User: A tryptophan stands out among the helical residues of this site on the ATPase component of an ABC-type enterochelin transport system from Rhodobacterales. I want to understand what a minibinder needs here.

The target sequence: MIDLANVTVRRGSVPALDDVSLSFGRGGITALIGPNGAGKSTLLHAMSGLLPPTSGRVRVEGRDLAAVPATERARTVAVLTQTERVTARLTVRELVSFGRWPHHRGRPKAADRETVEEALELFDLSDLAGRRIDTLSGGQRQRAFVTMAYAQETPWMLLDEPLAALDPRHARDLMDRLHALTRPGAPGQRSVVVVLHDLGAAARYADRIVALRRGRLVTSGARLLTLTGPMLTDLFETSLTVRRLDGRDVVVPG

The starting binder, 65 residues long: SADDYLAEFLKLVIKTGDEKILDKFFKFFSYFIQRGADKVKNEEDFLKLASKFYSKEEIEKILRQ

In silico complex, binder last:
Amino acid sequence: MIDLANVTVRRGSVPALDDVSLSFGRGGITALIGPNGAGKSTLLHAMSGLLPPTSGRVRVEGRDLAAVPATERARTVAVLTQTERVTARLTVRELVSFGRWPHHRGRPKAADRETVEEALELFDLSDLAGRRIDTLSGGQRQRAFVTMAYAQETPWMLLDEPLAALDPRHARDLMDRLHALTRPGAPGQRSVVVVLHDLGAAARYADRIVALRRGRLVTSGARLLTLTGPMLTDLFETSLTVRRLDGRDVVVPG
Amino acid sequence: SADDYLAEFLKLVIKTGDEKILDKFFKFFSYFIQRGADKVKNEEDFLKLASKFYSKEEIEKILRQ
């Protein structure tokens, strides 16, 4: 469980988050949605410990994040920040291997190497493992970064716009894998919190919704109760409806 | 290479066990991967880049490992 109590984050005079109280339960996919500038990335970075709040507190598994040692935090929460470009020439295997850093003191063991290979296989990167990340397509590169976060072997994965700049096939492939990892009864079940701009992806994959606007919590809850036409229309200030097609919810203009 | 400097530096960072130093790891790693590698031609360049994230005292502690 991740709990925020009265969290404010200031970047200058205007708060990026303004008195946010919210709880995240284990398991499933929680989608963070809202307009640009709503505070979605700020919330996710505060939950990960990358961005200490100006006031309020964040607790992860009952412990104040500010008091948790960095290595212990890194074994509890994996975070992927938004990636815009890459200048490093690491191989995919080398990149994914850096996810194991919380599990050793600079000397990876056989178990760490095995975890890396299992992660590469799970995300369909084994054939690309020797490739340099700067030679990959944007979709392959993004999958490699998500795989690095997965290899960290944490109950929580916090993903900042992992679908950005992905074509529909790569985006679906990634979300299908994250969905499978988060199902009740999945071996080593993960809890995923993901910033999504694609409301269709939120409608298709999210178990829970968190909606932000202007740094404040608008609403949160189970997707079927929360992701509604009236809520989306108010949140984005444009007419949106949610319809059921072939047993799935879709979001359409109008 | 720039990637070799990163790999060796990160081993030393992890070896410190210092929570403040470890806490800065992700921000430095992310910056290096996305923007910093092209700026590094030698060890001096690498340490200048690292100094944007780590204090002089922290770098000295890392390098003593």
């Amino acid at each position: 469980m991740i709990d925020l109590a009265n969290v404010t984050v200031r970047r200058g005079s205007v708060p990026a988050l303004d008195d946010v109280s919210l709880s995240f339960g284990r398991g499933g996919i929680t989608a963070l949605i809202g307009p640009n500038g709503a505070g979605k990335s700020t919330l996710l970075h505060a939950m990960s410990g990358l961005l200490p709040p100006t006031s309020g507190r964040v607790r992860v598994e009952g412990r104040d994040l500010a008091a948790v040692p960095a290595t212990e935090r890194a074994r509890t929460v994996a975070v992927l920040t938004q990636t815009e470009r890459v200048t490093a020439r690491l191989t995919v295997r080398e990149l994914v291997s850096f996810g194991r850093w919380p599990h050793h003191r600079g000397r990876p063991k056989a178990a760490d190497r095995e975890t890396v290979e299992e992660a590469l296989e799970l995300f369909d990167l084994s054939d690309l493992a020797g490739r340099r990340i700067d030679t990959l397509s944007g979709g392959q590169r993004q999958r490699a970064f998500v795989t690095m976060a997965y290899a960290q072997e944490t109950p929580w994965m916090l993903l900042d716009e992992p679908l950005a700049a992905l074509d529909p096939r790569h985006a679906r492939d990634l979300m299908d894998r994250l969905h499978a990892l988060t199902r009740p009864g999945a071996p080593g079940q993960r809890s995923v919190v993901v910033v999504l701009h694609d409301l269709g992806a939120a409608a298709r994959y999210a178990d829970r919704i968190v909606a932000l606007r202007r740094g404040r919590l608008v609403t949160s809850g189970a997707r079927l109760l929360t992701l509604t036409g009236p809520m989306l229309t108010d949140l984005f200030e444009t007419s949106l409806t949610v319809r059921r097609l072939d047993g799935r919810d879709v979001v359409v203009p109008g | 290479s720039a990637d070799d400097y990163l790999a060796e530096f990160l081993k030393l960072v992890i070896k410190t066990g210092d929570e403040k130093i470890l806490d800065k790891f992700f921000k430095f790693f992310s910056y290096f991967i996305q923007r910093g590698a092209d700026k590094v031609k030698n060890e001096e360049d690498f340490l200048k880049l690292a100094s944007k994230f780590y204090s002089k005292e922290e770098i000295e502690k890392i390098l003593r490992q």

Expert: Every structure and binding effect here is a computed estimate that experiments would have to confirm. Each trial is compared with the parent, meaning the best design up to that point.

User: The binder's loop residue A37 touches target T87 and A88, and its backbone hydrogen-bonds to T87. What does A37L do?

Expert: It is expected to hurt, so alanine stays. The variant has no reliably predicted position on the target. Leucine may be too bulky where the loop approaches so closely.

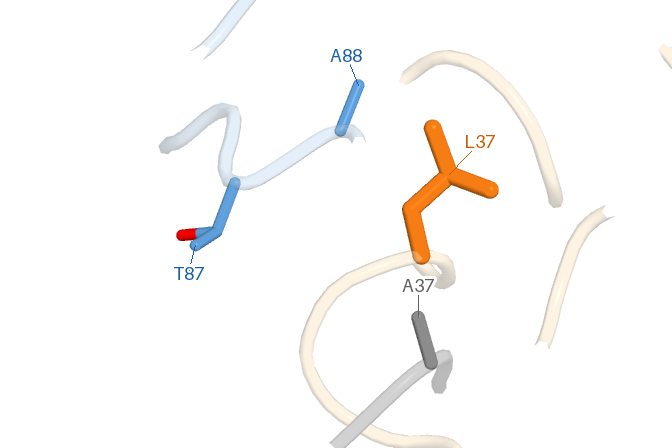
A37L beside target T87 and A88, with the old side chain gray, the new one orange and target residues blue. These views use one predicted model apiece and draw its polar contacts as dashes; the description keeps to bonds found in a majority of the models.

User: Binder F29, in helix 2, touches target L95, F98 and M148, while loop residue R35 forms a salt bridge with target E84. What about F29I with R35T?

Expert: The pair underperforms in silico and is dropped. No dependable complex emerges. Losing the ring, the charge or both could be responsible.

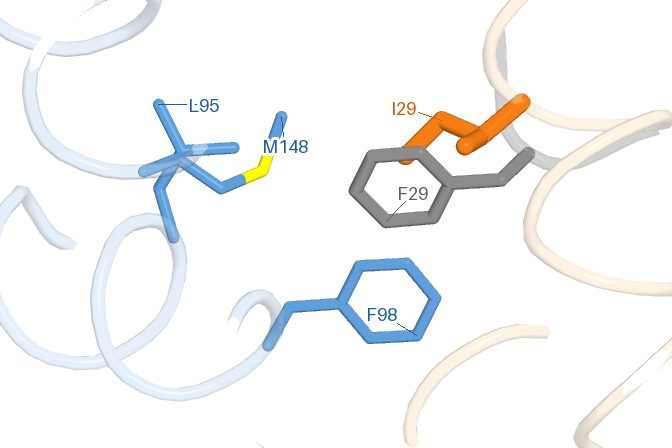
F29I with target L95, F98 and M148.

User: K27, in binder helix 2, lies against target L50 and hydrogen-bonds to its backbone. How does K27E fare?

Expert: It outperforms the parent in silico by a wide margin and takes its place. The binder shifts, and E27 forms a salt bridge with target R73. Binder E19 now pairs with target R105, and binder L10 and L22 make new contacts with target W101, although I14 and E19 give up some earlier ones. A negative charge probably suits this arginine-bearing region better than a positive one.

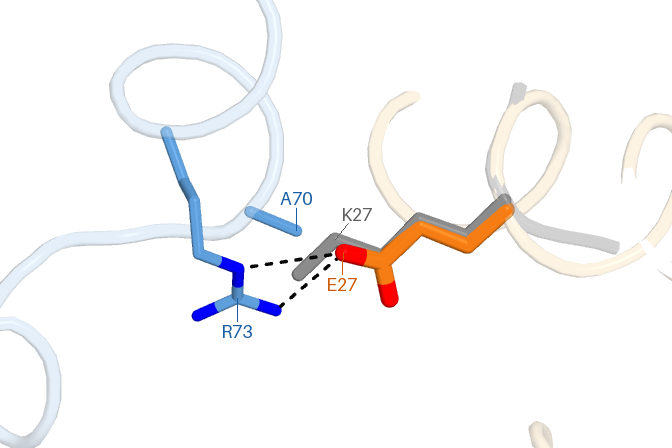
K27E near target A70 and R73, with the old binder laid onto the new pose.

User: Also in helix 2, L22 hydrogen-bonds through its backbone to target W101, and F25 touches target F98 and W101. What happens with L22Q plus F25I?

Expert: Together they are expected to hurt badly. Q22 has no lasting target contact, I25 reaches only W101, and binder L10 and I14 come away from that tryptophan. The hydrophobic cover around it seems to loosen, though neither substitution can be blamed alone.

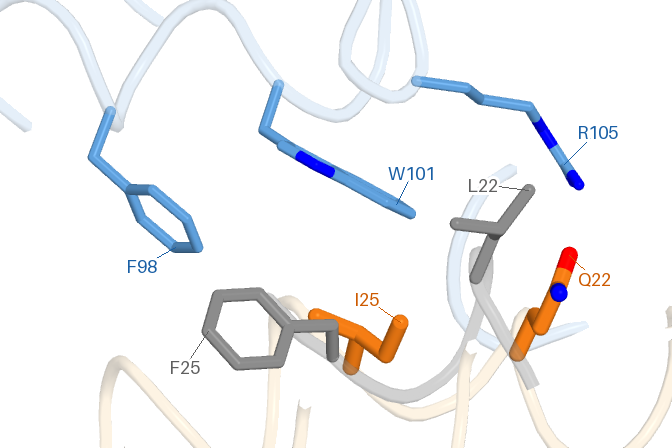
L22Q and F25I with target F98, W101 and R105.

User: E19, in the same helix, has that salt bridge to target R105. What about E19D?

Expert: The prediction is essentially unchanged, and the parent keeps E19. Aspartate rests against R105 and preserves the bridge, suggesting that either length of acidic side chain serves.

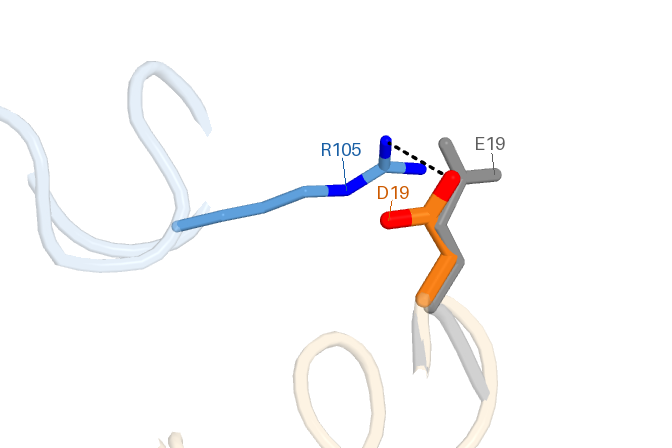
E19D beside target R105.

User: In this parent, binder F29 touches target L90 and F98. How does F29N compare?

Expert: It underperforms severely in silico, and its placement on the target is uncertain. A small polar amide is probably a poor replacement for a ring among these hydrophobic side chains.

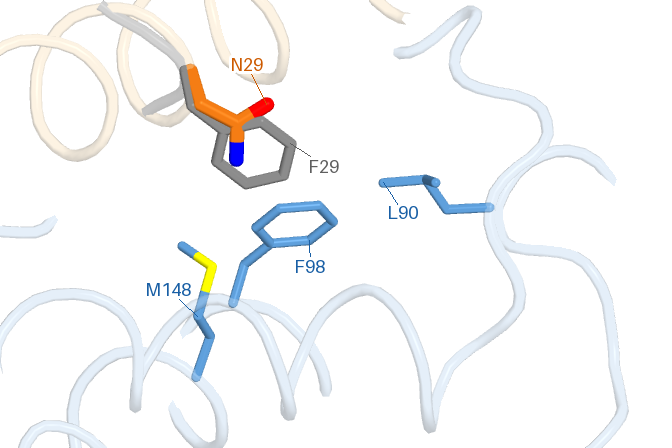
F29N with target L90, F98 and M148, the variant laid onto the earlier design's pose.

User: L10, in binder helix 1, contacts target F98 and W101. What does L10P do?

Expert: It comes out about level in silico and is not carried forward. Proline makes no persistent target contact. Elsewhere, binder E27 reaches target L50 and binder R35 reaches target T81, but F29 leaves target L90 and D38 nears the like-charged target E84. Proline usually disturbs helices, and these contacts do not clearly explain the tolerance.

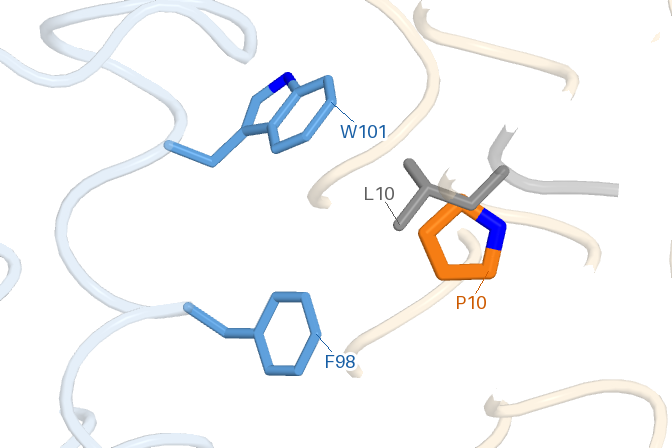
L10P with target F98 and W101.

User: And F25L, where the binder's ring meets target F98 and W101?

Expert: That substitution is expected to hurt. Leucine still touches both residues, while binder L10 loses them. A flat aromatic face may fit those target rings better than an aliphatic side chain does.

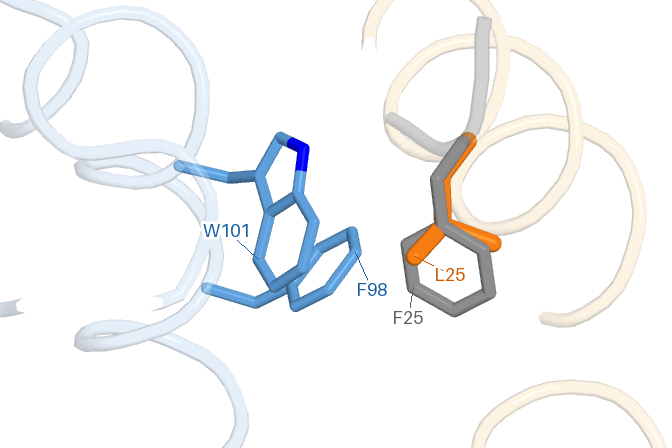
F25L with target F98 and W101.

User: I14 in helix 1 touches target W101, and I33 in helix 2 touches target A88, L90, L95 and F145. What about I14K with I33T?

Expert: Predicted binding is about the same, so the parent stands. K14 still meets W101, plausibly through its hydrocarbon stem, while T33 retains only F145. The contacts do not explain why the thinner packing carries no net cost.

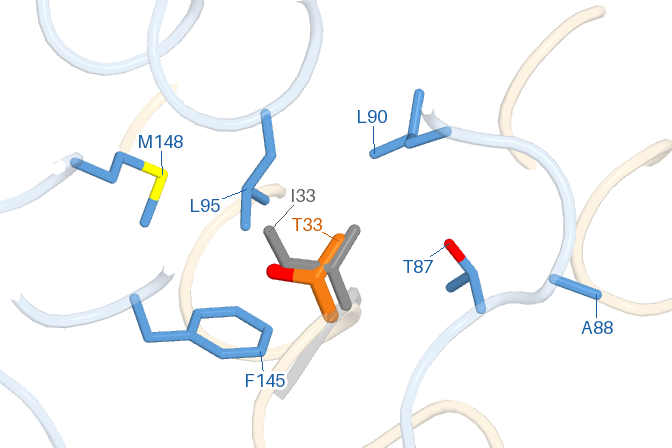
I33T with target T87, A88, L90, L95, F145 and M148.

User: Returning to binder F25, against target F98 and W101, how does F25V do?

Expert: It underperforms in silico. Valine keeps W101 but misses F98. Binder L10 also loses W101, and I33 loses target L95. Taken with the leucine trial, this suggests the position benefits from phenylalanine's size and shape.

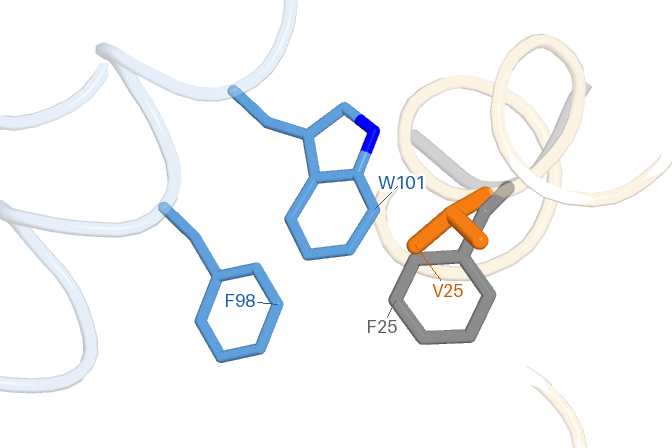
F25V with target F98 and W101.

User: Binder L10 touches those same target rings. What about L10V?

Expert: It is expected to help, and joins K27E in the new parent. Valine contacts only W101, so added contacts do not explain the gain. Since proline is tolerated too, leucine's reach seems unnecessary, and a compact side chain that still meets W101 may fit more comfortably.

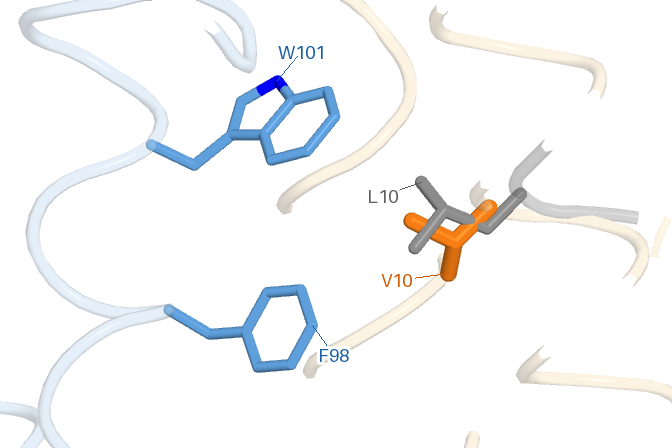
L10V with target F98 and W101.

User: D23, in binder helix 2, now touches and hydrogen-bonds to target T71 and forms a salt bridge with target R105. F25 still meets target F98 and W101. What do D23F and F25V do together?

Expert: They underperform heavily in silico, leaving no trustworthy bound arrangement. F25V is unfavorable alone in the earlier parent, and removing aspartate's polar contacts probably adds to the damage, but this trial cannot apportion it.

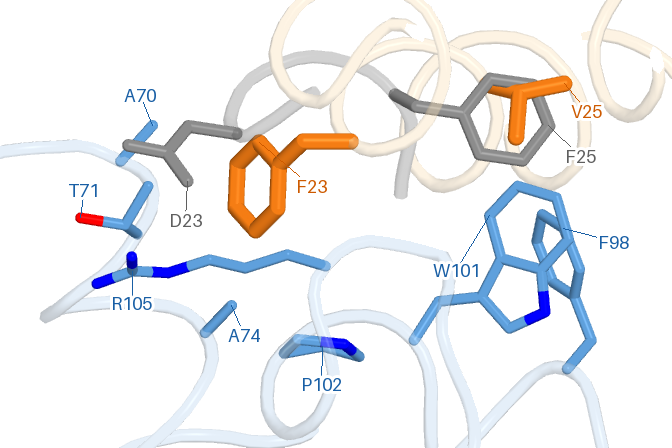
D23F and F25V with target A70, T71, A74, F98, W101, P102 and R105.

User: What about D23H alone, changing that same partner of target T71 and R105?

Expert: It is expected to hurt greatly. Again the binder cannot be placed with confidence. Histidine can hydrogen-bond, but it is bulkier and lacks the negative charge that R105 likely favors.

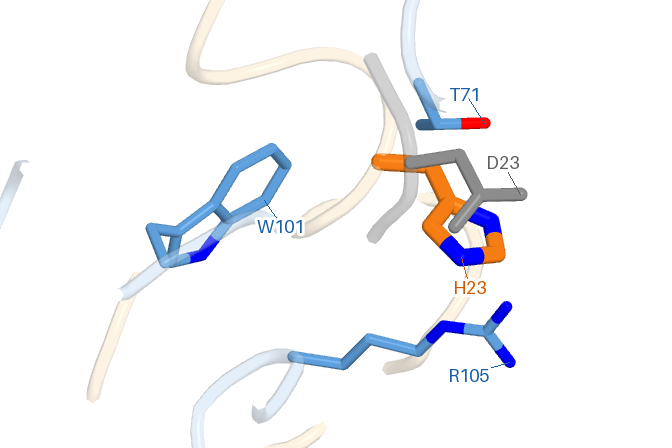
D23H with target T71, W101 and R105.

User: Neither L12 in helix 1 nor S30 in helix 2 consistently touches the target. How do L12K and S30K fare?

Expert: This variant outperforms the parent in silico, and both substitutions are kept. K30 hydrogen-bonds to the backbone of target V79 and lies against target M148, while K12 stays out of contact. Binder Q34 gains a hydrogen bond to target T83, though some contacts disappear, including E27's bridge to target R73. Lysine's reach at position 30 is a plausible cause, but its effect is not separated from that of L12K.

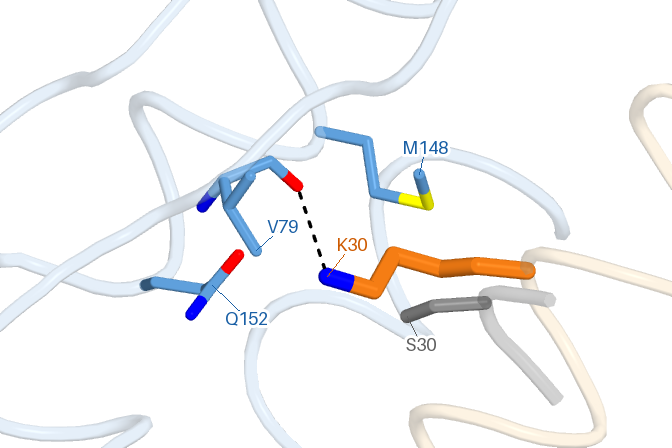
S30K with target V79, M148 and Q152.

User: Binder loop residue D38 touches target T87 and hydrogen-bonds to it through the backbone. What does D38T do?

Expert: It is roughly neutral in silico, so D38 stays. Threonine touches target R85 and T87 without that hydrogen bond, perhaps an even trade.

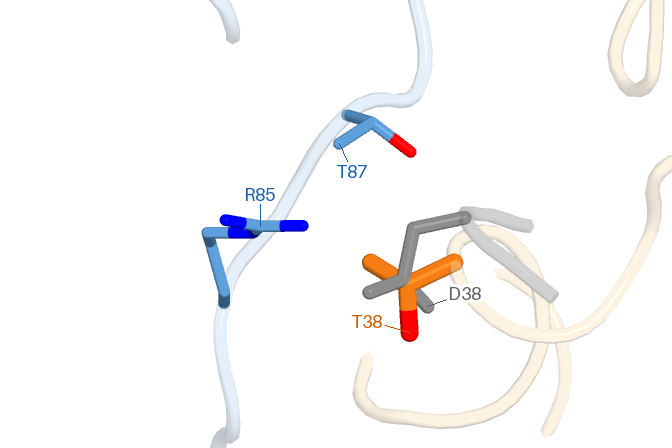
D38T with target R85 and T87.

User: Binder D23 still hydrogen-bonds to target T71 and pairs with target R105. What about D23Y?

Expert: It underperforms by a large margin in silico. Tyrosine rests against T71 but makes neither the hydrogen bond nor the salt bridge. As with histidine and phenylalanine, a large ring seems unable to do the job of a small carboxylate.

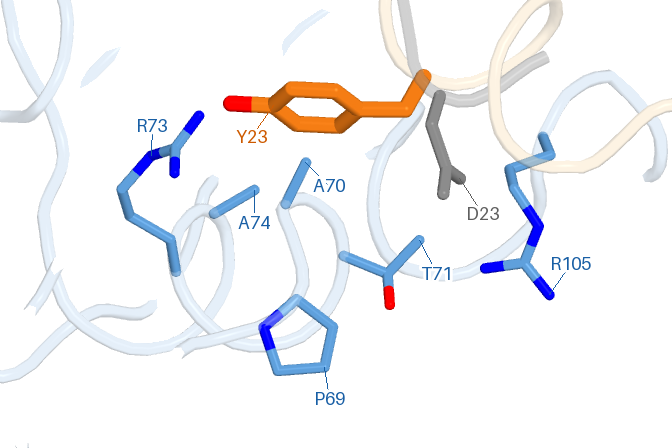
D23Y with target P69, A70, T71, R73, A74 and R105.

User: Which design ranks highest overall?

Expert: The one carrying L10V, L12K, K27E and S30K. It far outperforms the start in silico, and its interface is predicted with confidence.

Its sequence: SADDYLAEFVKKVIKTGDEKILDKFFEFFKYFIQRGADKVKNEEDFLKLASKFYSKEEIEKILRQ

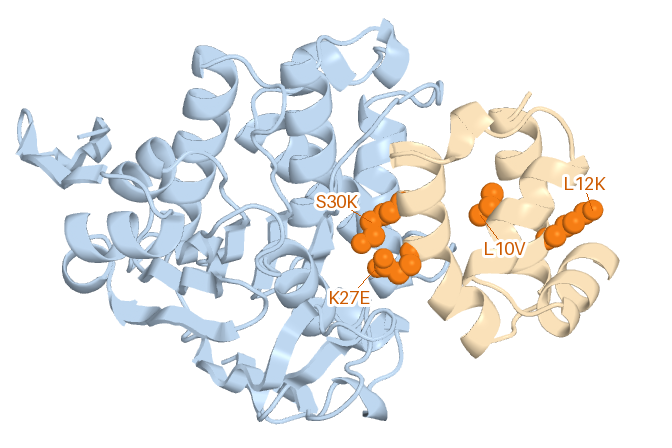
The whole final complex, with the target pale blue, the binder pale orange and side chains that differ from the start as orange spheres.

User: So what does this target want from a binder?

Expert: The predictions favor an aromatic face on helix 2, with F25 against target F98 and W101, and F29 against target L90, L95 and F98. Binder F26 shares that face and Q34 hydrogen-bonds to the target's T81–E84 loop, though neither is varied here. On helix 1, a compact valine at position 10 suits target W101.

Beside this hydrophobic patch, they favor acidic binder residues: aspartate at 23 for target T71 and R105, and either acid at 19. Glutamate is preferred to lysine at 27, although its bridge to target R73 does not persist. Lysines at 12 and 30 are favored as a pair, with only K30 reaching the target.

The changes to avoid in the binder are rings at 23, smaller nonaromatic side chains at 25, a small polar residue at 29 and leucine's bulk at 37.